The target is rhodanese from Nitrosomonadales.

Target sequence: MKFATFVRRSFITTLASIAFVSASPVFAEETPSTVKSVEIIDSVKAKSLMESGVKMYDVRVANEYAESHIKGTISIPYKNNSTNTPDFDGKLDVWDVTKLPSDMAQPLIIQGNSPIGWRHYKASVLAVKAGHKKVYWLRNGIAEWKAKGFPME

Starting minibinder: SRQRRRLRRYRRYRRERQAIIDRIEAGNPEAILEYILLYADASPEVVQDDDETLIAIFLQKYAGSLSPGTSFFLVSLHSFVVIFR

Folding the sequences together gives this model.
């Protein structure tokens, strides 16, 4: 269980934490490859959708976006406080889902770093929970987009 | 400016991180400790979203090359860092 982020960040008992943590699993898994009510897409399809007017939302931290981002994306940075698991506790995280389109039927694309980054998985789940009906997820993230030589700014 | 200094710290982290990753991928799993420590020392605004999971992937990939004692120590250290950073 994610026993209160505050306790983790309050530094308590470094030696006791080492002993306790040795009993806890550290997961070496990518983010889920399927998500209910979310369509996972690659960069070719994402680029096509953007050319047709679908908005892409970059959920990486503000410094990453400021350095460079996929051309035409809109920044909504995701503050990732919860444990990186498929059943994460979204109440621990900070992300303003109301900055997505107000029309729940309007398609949108969620984008982050790569398949092993958790912010964009978590944002995709929260977008569906907020009522968005057509959520696309660019799971391979900006890494694949760059590798294909697609437009950056 | 403050934004320019933040971007320079971010870029330095990215460079140091990539050098460590390159050494690990070249077959030098001793560099995993360096990655854990780089990650532990970095501020939240500098770390990459991928770092937590990528370190764990390296620990799993090189578990057979590390002694059981070393593997246990590094897994424990990374788990501690994840909880308290």
């Amino acid at each position: 269980m994610k026993f209160a982020t505050f306790v983790r960040r309050s530094f308590i008992t470094t030696l006791a934490s080492i002993a306790f943590v040795s009993a806890s699993p550290v997961f070496a898994e990518e983010t889920p490859s399927t998500v209910k009510s979310v369509e996972i897409i690659d960069s070719v399809k994402a680029k096509s959708l953007m050319e047709s007017g679908v908005k892409m939302y970059d959920v990486r931290v503000a410094n990453e976006y400021a350095e460079s981002h996929i051309k035409g994306t809109i920044s909504i940075p995701y503050k990732n406080n919860s444990t990186n698991t498929p059943d994460f506790d979204g109440k621990l995280d900070v992300w303003d889902v109301t900055k997505l389109p107000s029309d729940m039927a309007q398609p949108l694309i969620i984008q982050g770093n790569s398949p092993i980054g958790w912010r964009h998985y978590k944002a995709s789940v929260l977008a569906v929970k907020a009522g968005h009906k057509k959520v696309y997820w660019l799971r391979n993230g900006i890494a694949e987009w760059k590798a294909k030589g697609f437009p950056m700014e | 400016s403050r934004q320019r200094r933040r971007l320079r710290r971010y870029r330095r982290y990215r460079r140091e991180r990539q050098a460590i990753i390159d050494r690990i991928e070249a077959g030098n799993p001793e560099a995993i400790l360096e990655y854990i420590l780089l990650y532990a020392d970095a501020s939240p605004e500098v770390v990459q979203d991928d770092d937590e999971t990528l370190i764990a992937i390296f620990l799993q990939k090189y578990a057979g090359s590390l002694s059981p004692g070393t593997s246990f120590f590094l897994v424990s250290l990374h788990s501690f860092v994840v909880i308290f950073r």

All structures and binding outcomes here are computed predictions, not measurements.

Q: The binder's loop residue Glu45 hydrogen-bonds through its backbone to target Asn63. After Glu45→Leu, does predicted binding go down?

A: Yes, sharply, so the starting design remains the current lead. Leucine only grazes target Val61 and Asn63, and binder Asp50 loses its hydrogen bond to the backbone of target Gly117. A greasy side chain may unsettle this polar loop.

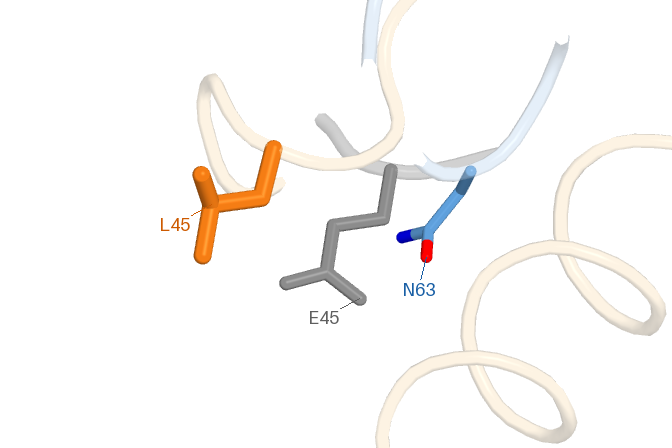
Glu45→Leu beside target Asn63, with the old side chain gray, the new one orange and target residues blue. Here and below, any dashes link polar atoms that lie close in one sampled model; a bond that most other predictions lack is treated as absent in the text.

Q: Gln60, in the binder's third helix, brushes target Ala28. Is predicted binding preserved, improved or reduced following Gln60→Arg?

A: Preserved, and the current lead stays. Arginine also just brushes Ala28, and although contacts shift elsewhere, this peripheral position seems to matter little.

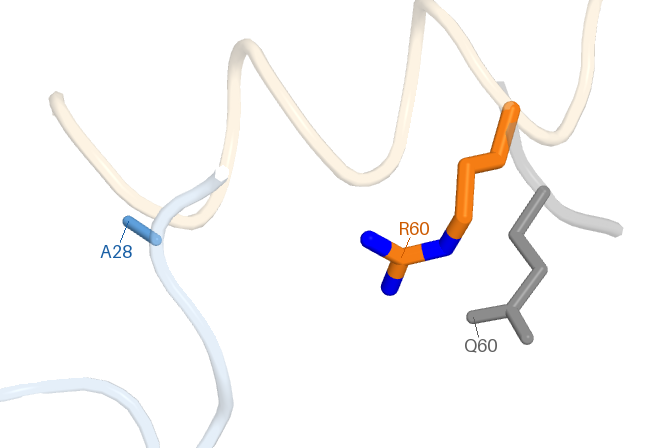
Gln60→Arg with target Ala28.

Q: Phe84, in the binder's fourth helix, has no steady target contact. Is predicted binding gained or reduced with Phe84→Thr?

A: Greatly reduced, and the mutation is dropped. No reliable bound arrangement emerges, which the old contacts do not explain.

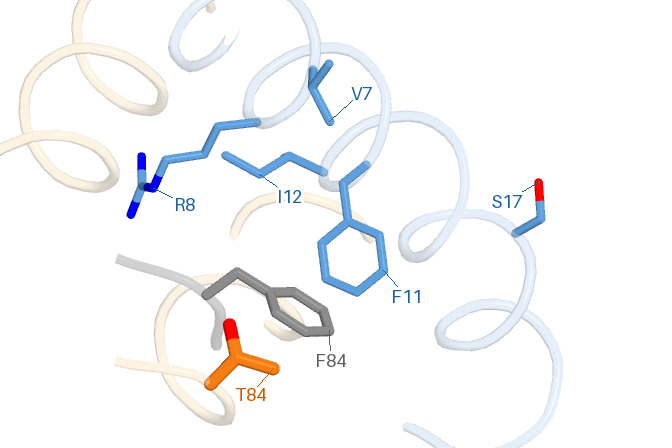
Phe84→Thr with target Val7, Arg8, Phe11, Ile12 and Ser17.

Q: Binder Phe72, in the same helix, also lacks a steady contact. After Phe72→Ser, does predicted binding fall?

A: No, it rises, and this candidate becomes the current lead. Serine hardly reaches target Phe20, but binder Ser76 now hydrogen-bonds to that residue's backbone, and binder Ala56 rests against target Val26. Removing the bulky ring may let the helix settle more closely.

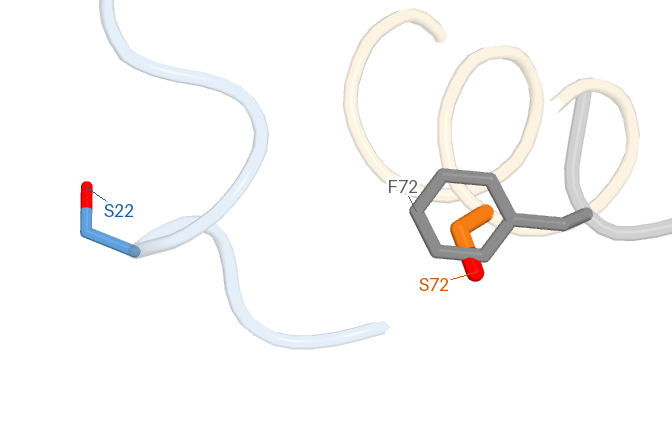
Phe72→Ser with target Ser22.

Q: The binder's loop residue Gln48 lightly touches target Glu64, Asn113 and Arg119. Is predicted binding preserved, improved or reduced following Gln48→Asn?

A: Reduced, severely, so the current lead keeps glutamine. The complex has no dependable pose. Such light contacts do not explain so large a response to a slightly shorter amide.

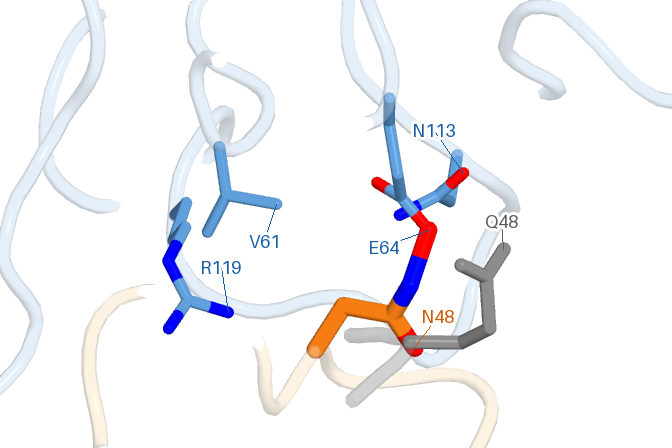
Gln48→Asn with target Val61, Glu64, Asn113 and Arg119.

Q: Val46, in that binder loop, makes no lasting target contact. Is predicted binding gained or reduced with Val46→Asn?

A: Gained, and Asn46 joins Ser72 in the current lead. It hydrogen-bonds to target Asn63. An amide can both donate and accept hydrogen bonds, which probably suits this polar neighbor better than valine does.

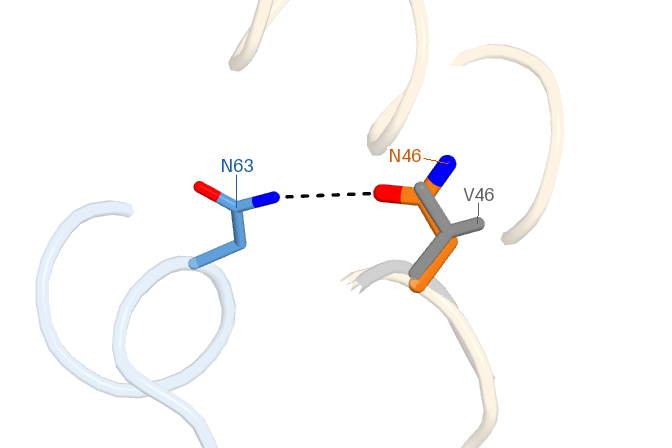
Val46→Asn with target Asn63.

Q: Ser71, in the binder's fourth helix, has no steady contact with the target. After Ser71→Phe, does predicted binding go down?

A: Yes, it does, and serine stays. The ring finds no partner, while binder Glu52, Ala56 and Val82 all lose their packing against target Val26. The added bulk may shift how the helices sit.

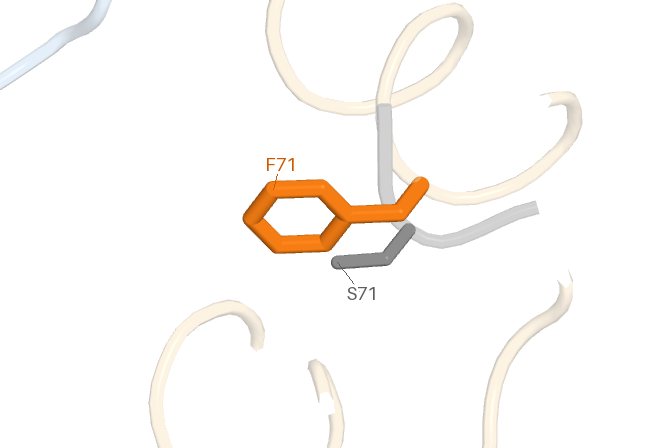
Ser71→Phe, with no target residue near enough to draw.

Q: His78, further along that binder helix, lies against target Val26. Is predicted binding preserved, improved or reduced following His78→Phe?

A: Reduced, so histidine is retained. Phenylalanine still meets Val26 and contacts appear elsewhere, but binder Glu52 and Ala56 leave Val26, and binder Ile57 leaves target Ala28. The larger, nonpolar ring may disturb the third helix's fit.

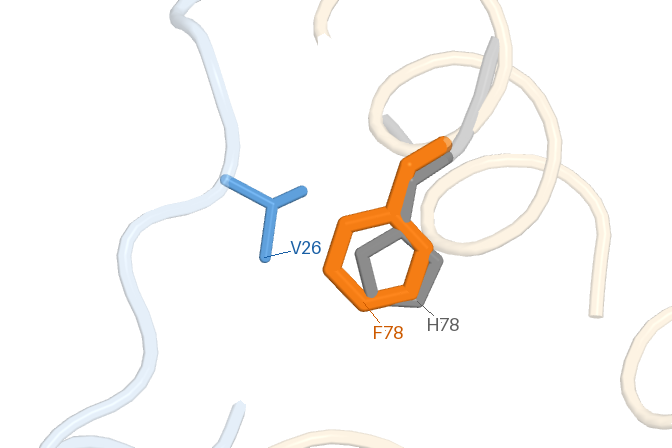
His78→Phe with target Val26.

Q: In the binder's loop, Pro44 grazes target Val61 and Arg119, and Gln48 grazes target Glu64, Asn113 and Arg119. Is predicted binding gained or reduced with Pro44→Asp and Gln48→Asn together?

A: Gained, and both enter the current lead. Asp44 forms a salt bridge with target Lys79, while Asn48 hydrogen-bonds to Glu64 and Asn113. Since Gln48→Asn fared badly earlier, its value seems to depend on the surrounding loop, which now carries Asp44 and Asn46. Neither mutation can take the credit alone.

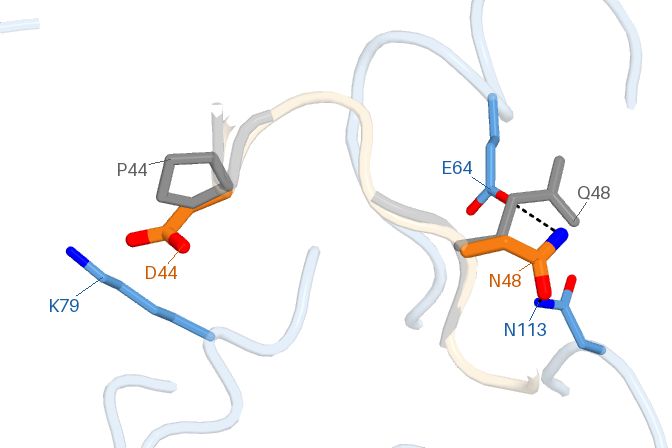
Pro44→Asp and Gln48→Asn with target Glu64, Lys79 and Asn113.

Q: The binder's loop residue Asp49 packs against target Gly117 and Arg119, hydrogen-bonds to the backbone of Trp118 and Arg119, and forms a salt bridge with Arg119. Binder Leu54, in the third helix, rests on target Ile116. After Asp49→Asn with Leu54→Phe, does predicted binding drop?

A: Yes, steeply, and neither is kept. No trustworthy pose is found. Losing the negative charge or crowding Ile116 could each be responsible, and this candidate cannot separate them.

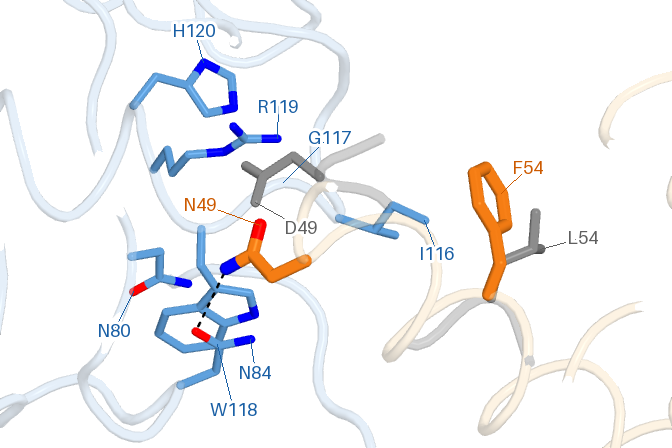
Asp49→Asn and Leu54→Phe with target Asn80, Asn84 and Ile116 through His120.

Q: Ile57, in the binder's third helix, packs against target Ala28 and Ile116. Is predicted binding preserved, improved or reduced following Ile57→Thr?

A: Preserved, leaving the current lead in place. The smaller threonine only skims Ala28. Binder Thr53 and Leu54 may cover Ile116 well enough without it.

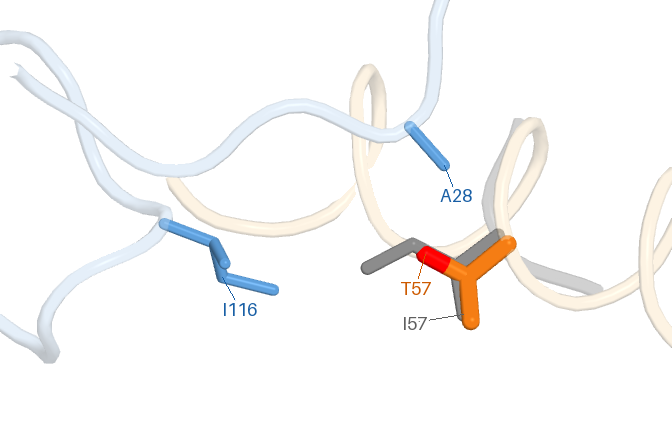
Ile57→Thr with target Ala28 and Ile116.

Q: Binder Asn48 hydrogen-bonds to target Glu64 and Asn113, and binder His78 lies against target Val26. Is predicted binding gained or reduced with Asn48→Gly plus His78→Phe?

A: Much reduced, and both are discarded. Glycine loses both hydrogen bonds, Phe78 packs against target Phe27 instead, and binder Ala56 and Ile57 come away from target Ala28. His78→Phe was already unfavorable alone, so both mutations plausibly contribute.

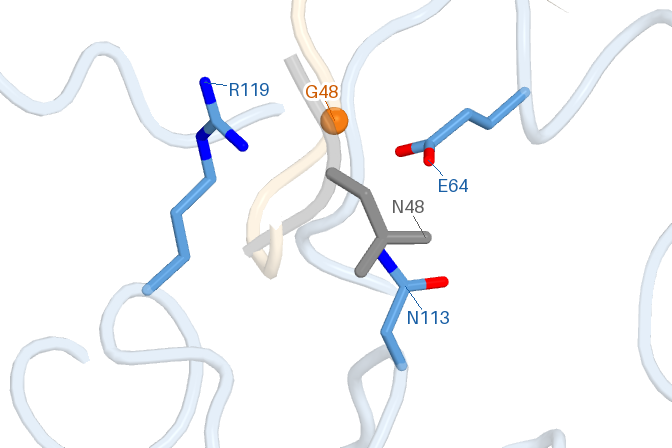
Asn48→Gly with target Glu64, Asn113 and Arg119.

Q: In the binder's loop, Ser43 brushes target Arg9, and Glu45 makes its backbone hydrogen bond to target Asn63. After Ser43→Asp and Glu45→Asp, does predicted binding go down?

A: No, it stays about level, and the current lead stands. Asp43 has no steady contact, and Asp45 only grazes target Val61 and Asn63. That backbone bond thus looks dispensable here, and leucine's earlier cost may have come more from losing the polar, acidic side chain.

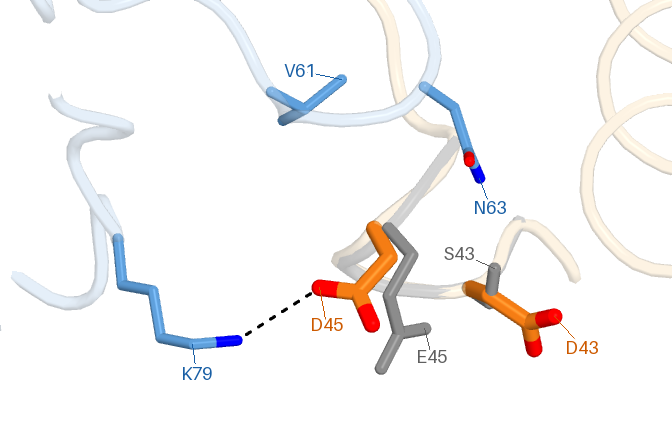
Ser43→Asp and Glu45→Asp with target Val61, Asn63 and Lys79, the old binder overlaid on the new pose.

Q: Asp50, in the binder's third helix, packs against target Asn113 and Ile116 and hydrogen-bonds to Ser114 and the Gly117 backbone. Is predicted binding preserved, improved or reduced following Asp50→Met?

A: Reduced, so aspartate stays. Methionine keeps the packing but loses both hydrogen bonds, and binder Asp49 replaces Asn48 in bonding to Asn113. This site apparently needs a good hydrogen-bond acceptor as well as a fit.

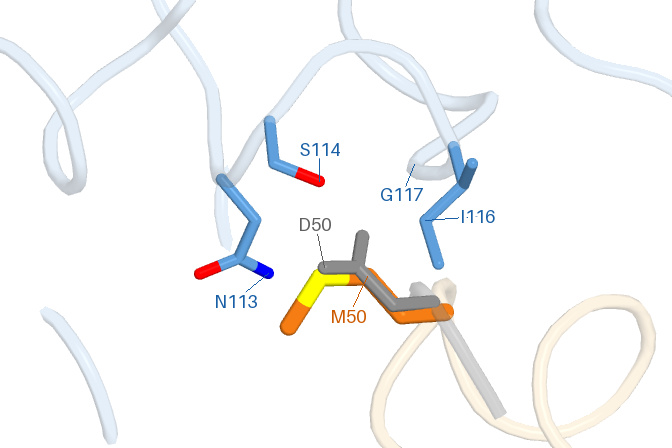
Asp50→Met with target Asn113, Ser114, Ile116 and Gly117.

Q: Ala40, in the binder's second helix, lightly touches target Ile12. Is predicted binding gained or reduced with Ala40→Glu?

A: Neither; it is essentially unchanged, and the mutation is not adopted. Glutamate packs against target Arg8 and Ile12 and forms a salt bridge with Arg8, while binder Leu37 engages target Arg9. The cost of shedding water from these charges may cancel the benefit.

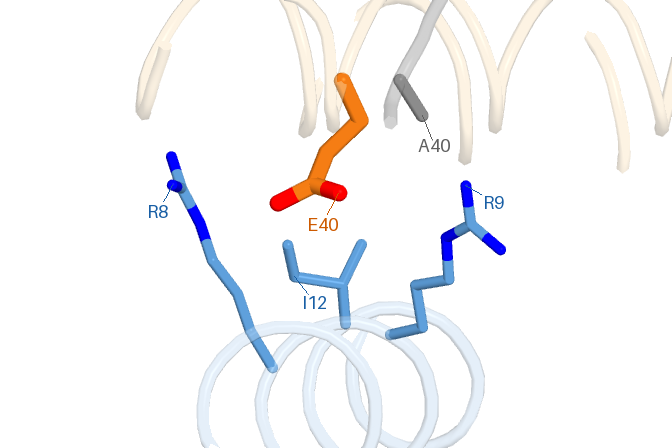
Ala40→Glu with target Arg8, Arg9 and Ile12.

Q: Arg14, in the binder's first helix, packs and forms a salt bridge with target Glu67. Binder Ser76 rests on target Phe20 and hydrogen-bonds to its backbone. After Arg14→Tyr and Ser76→Val, does predicted binding fall?

A: No, it holds roughly level, and the current lead remains. Tyr14 has no steady contact, while Val76 packs against target Ala23. Binder Arg11 also pairs with Glu67 and may suffice, though opposing effects could be hidden in this pair.

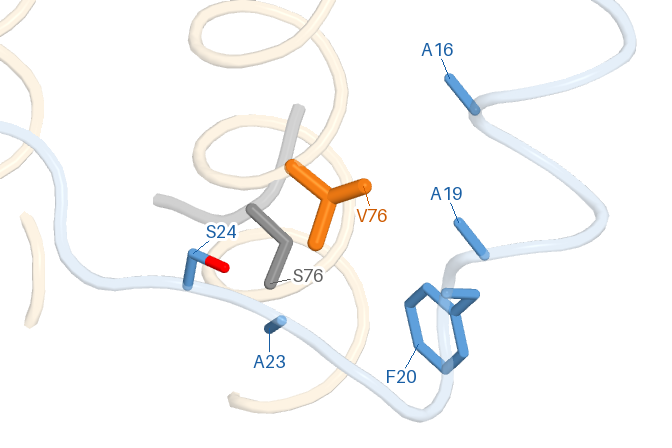
Ser76→Val with target Ala16, Ala19, Phe20, Ala23 and Ser24.

Q: Binder Asp49 touches target Gly117, bonds to the Trp118 and Arg119 backbone, and pairs with Arg119's charge. Is predicted binding preserved, improved or reduced following Asp49→Gln?

A: Reduced, by a wide margin, so aspartate stays. Glutamine merely leans on Arg119, without the salt bridge or backbone bonds, and new contacts from the binder's second helix do not compensate. A short, negatively charged side chain appears essential, consistent with the earlier candidate carrying Asn49.

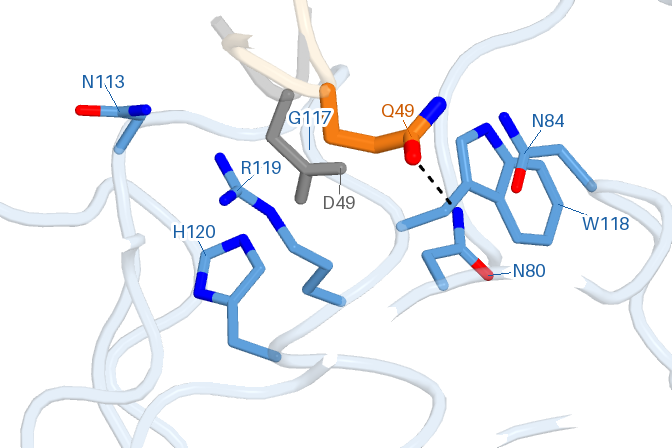
Asp49→Gln with target Asn80, Asn84, Asn113 and Gly117 through His120.

The best design carries Pro44→Asp, Val46→Asn, Gln48→Asn and Phe72→Ser. It is predicted to bind far better than the start, with a confidently modelled interface.

Final sequence: SRQRRRLRRYRRYRRERQAIIDRIEAGNPEAILEYILLYADASDENVNDDDETLIAIFLQKYAGSLSPGTSSFLVSLHSFVVIFR

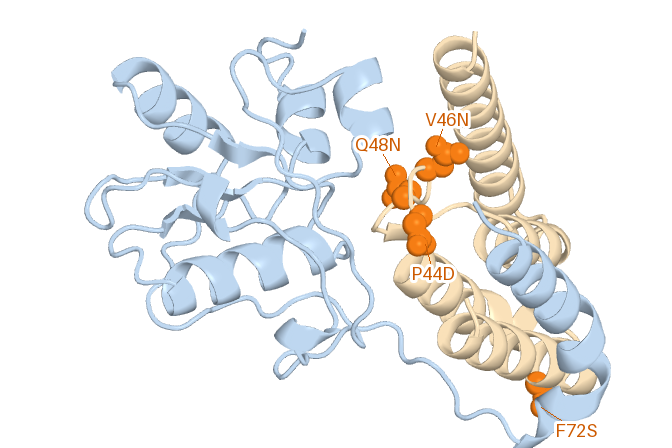
The final complex, with the target pale blue, the binder pale orange and the changed side chains as orange spheres.

What does this target want? The predictions favor a binder built around short, polar side chains: Asp49 against target Trp118 and Arg119, and Asp50 against target Ser114 and Gly117. Binder Asn46 adds a hydrogen bond to target Asn63. Binder Asp44 and Asn48, favored as a pair, reach target Lys79, Glu64 and Asn113.

Around this core, the binder's third helix packs against target Val26, Ala28 and Ile116, and its first helix offers arginine to target Glu67. Its fourth helix lies along the largely nonpolar target stretch from Ile12 to Val26. Here the predictions favor small residues at binder positions 71 and 72, histidine at 78, and keeping Phe84, which in the final model rests on target Ile12.

They disfavor neutralizing binder Asp49, placing greasy side chains at 45 or 50, and putting phenylalanine at 71 or 78. An extra salt bridge at position 40 brings no clear predicted gain.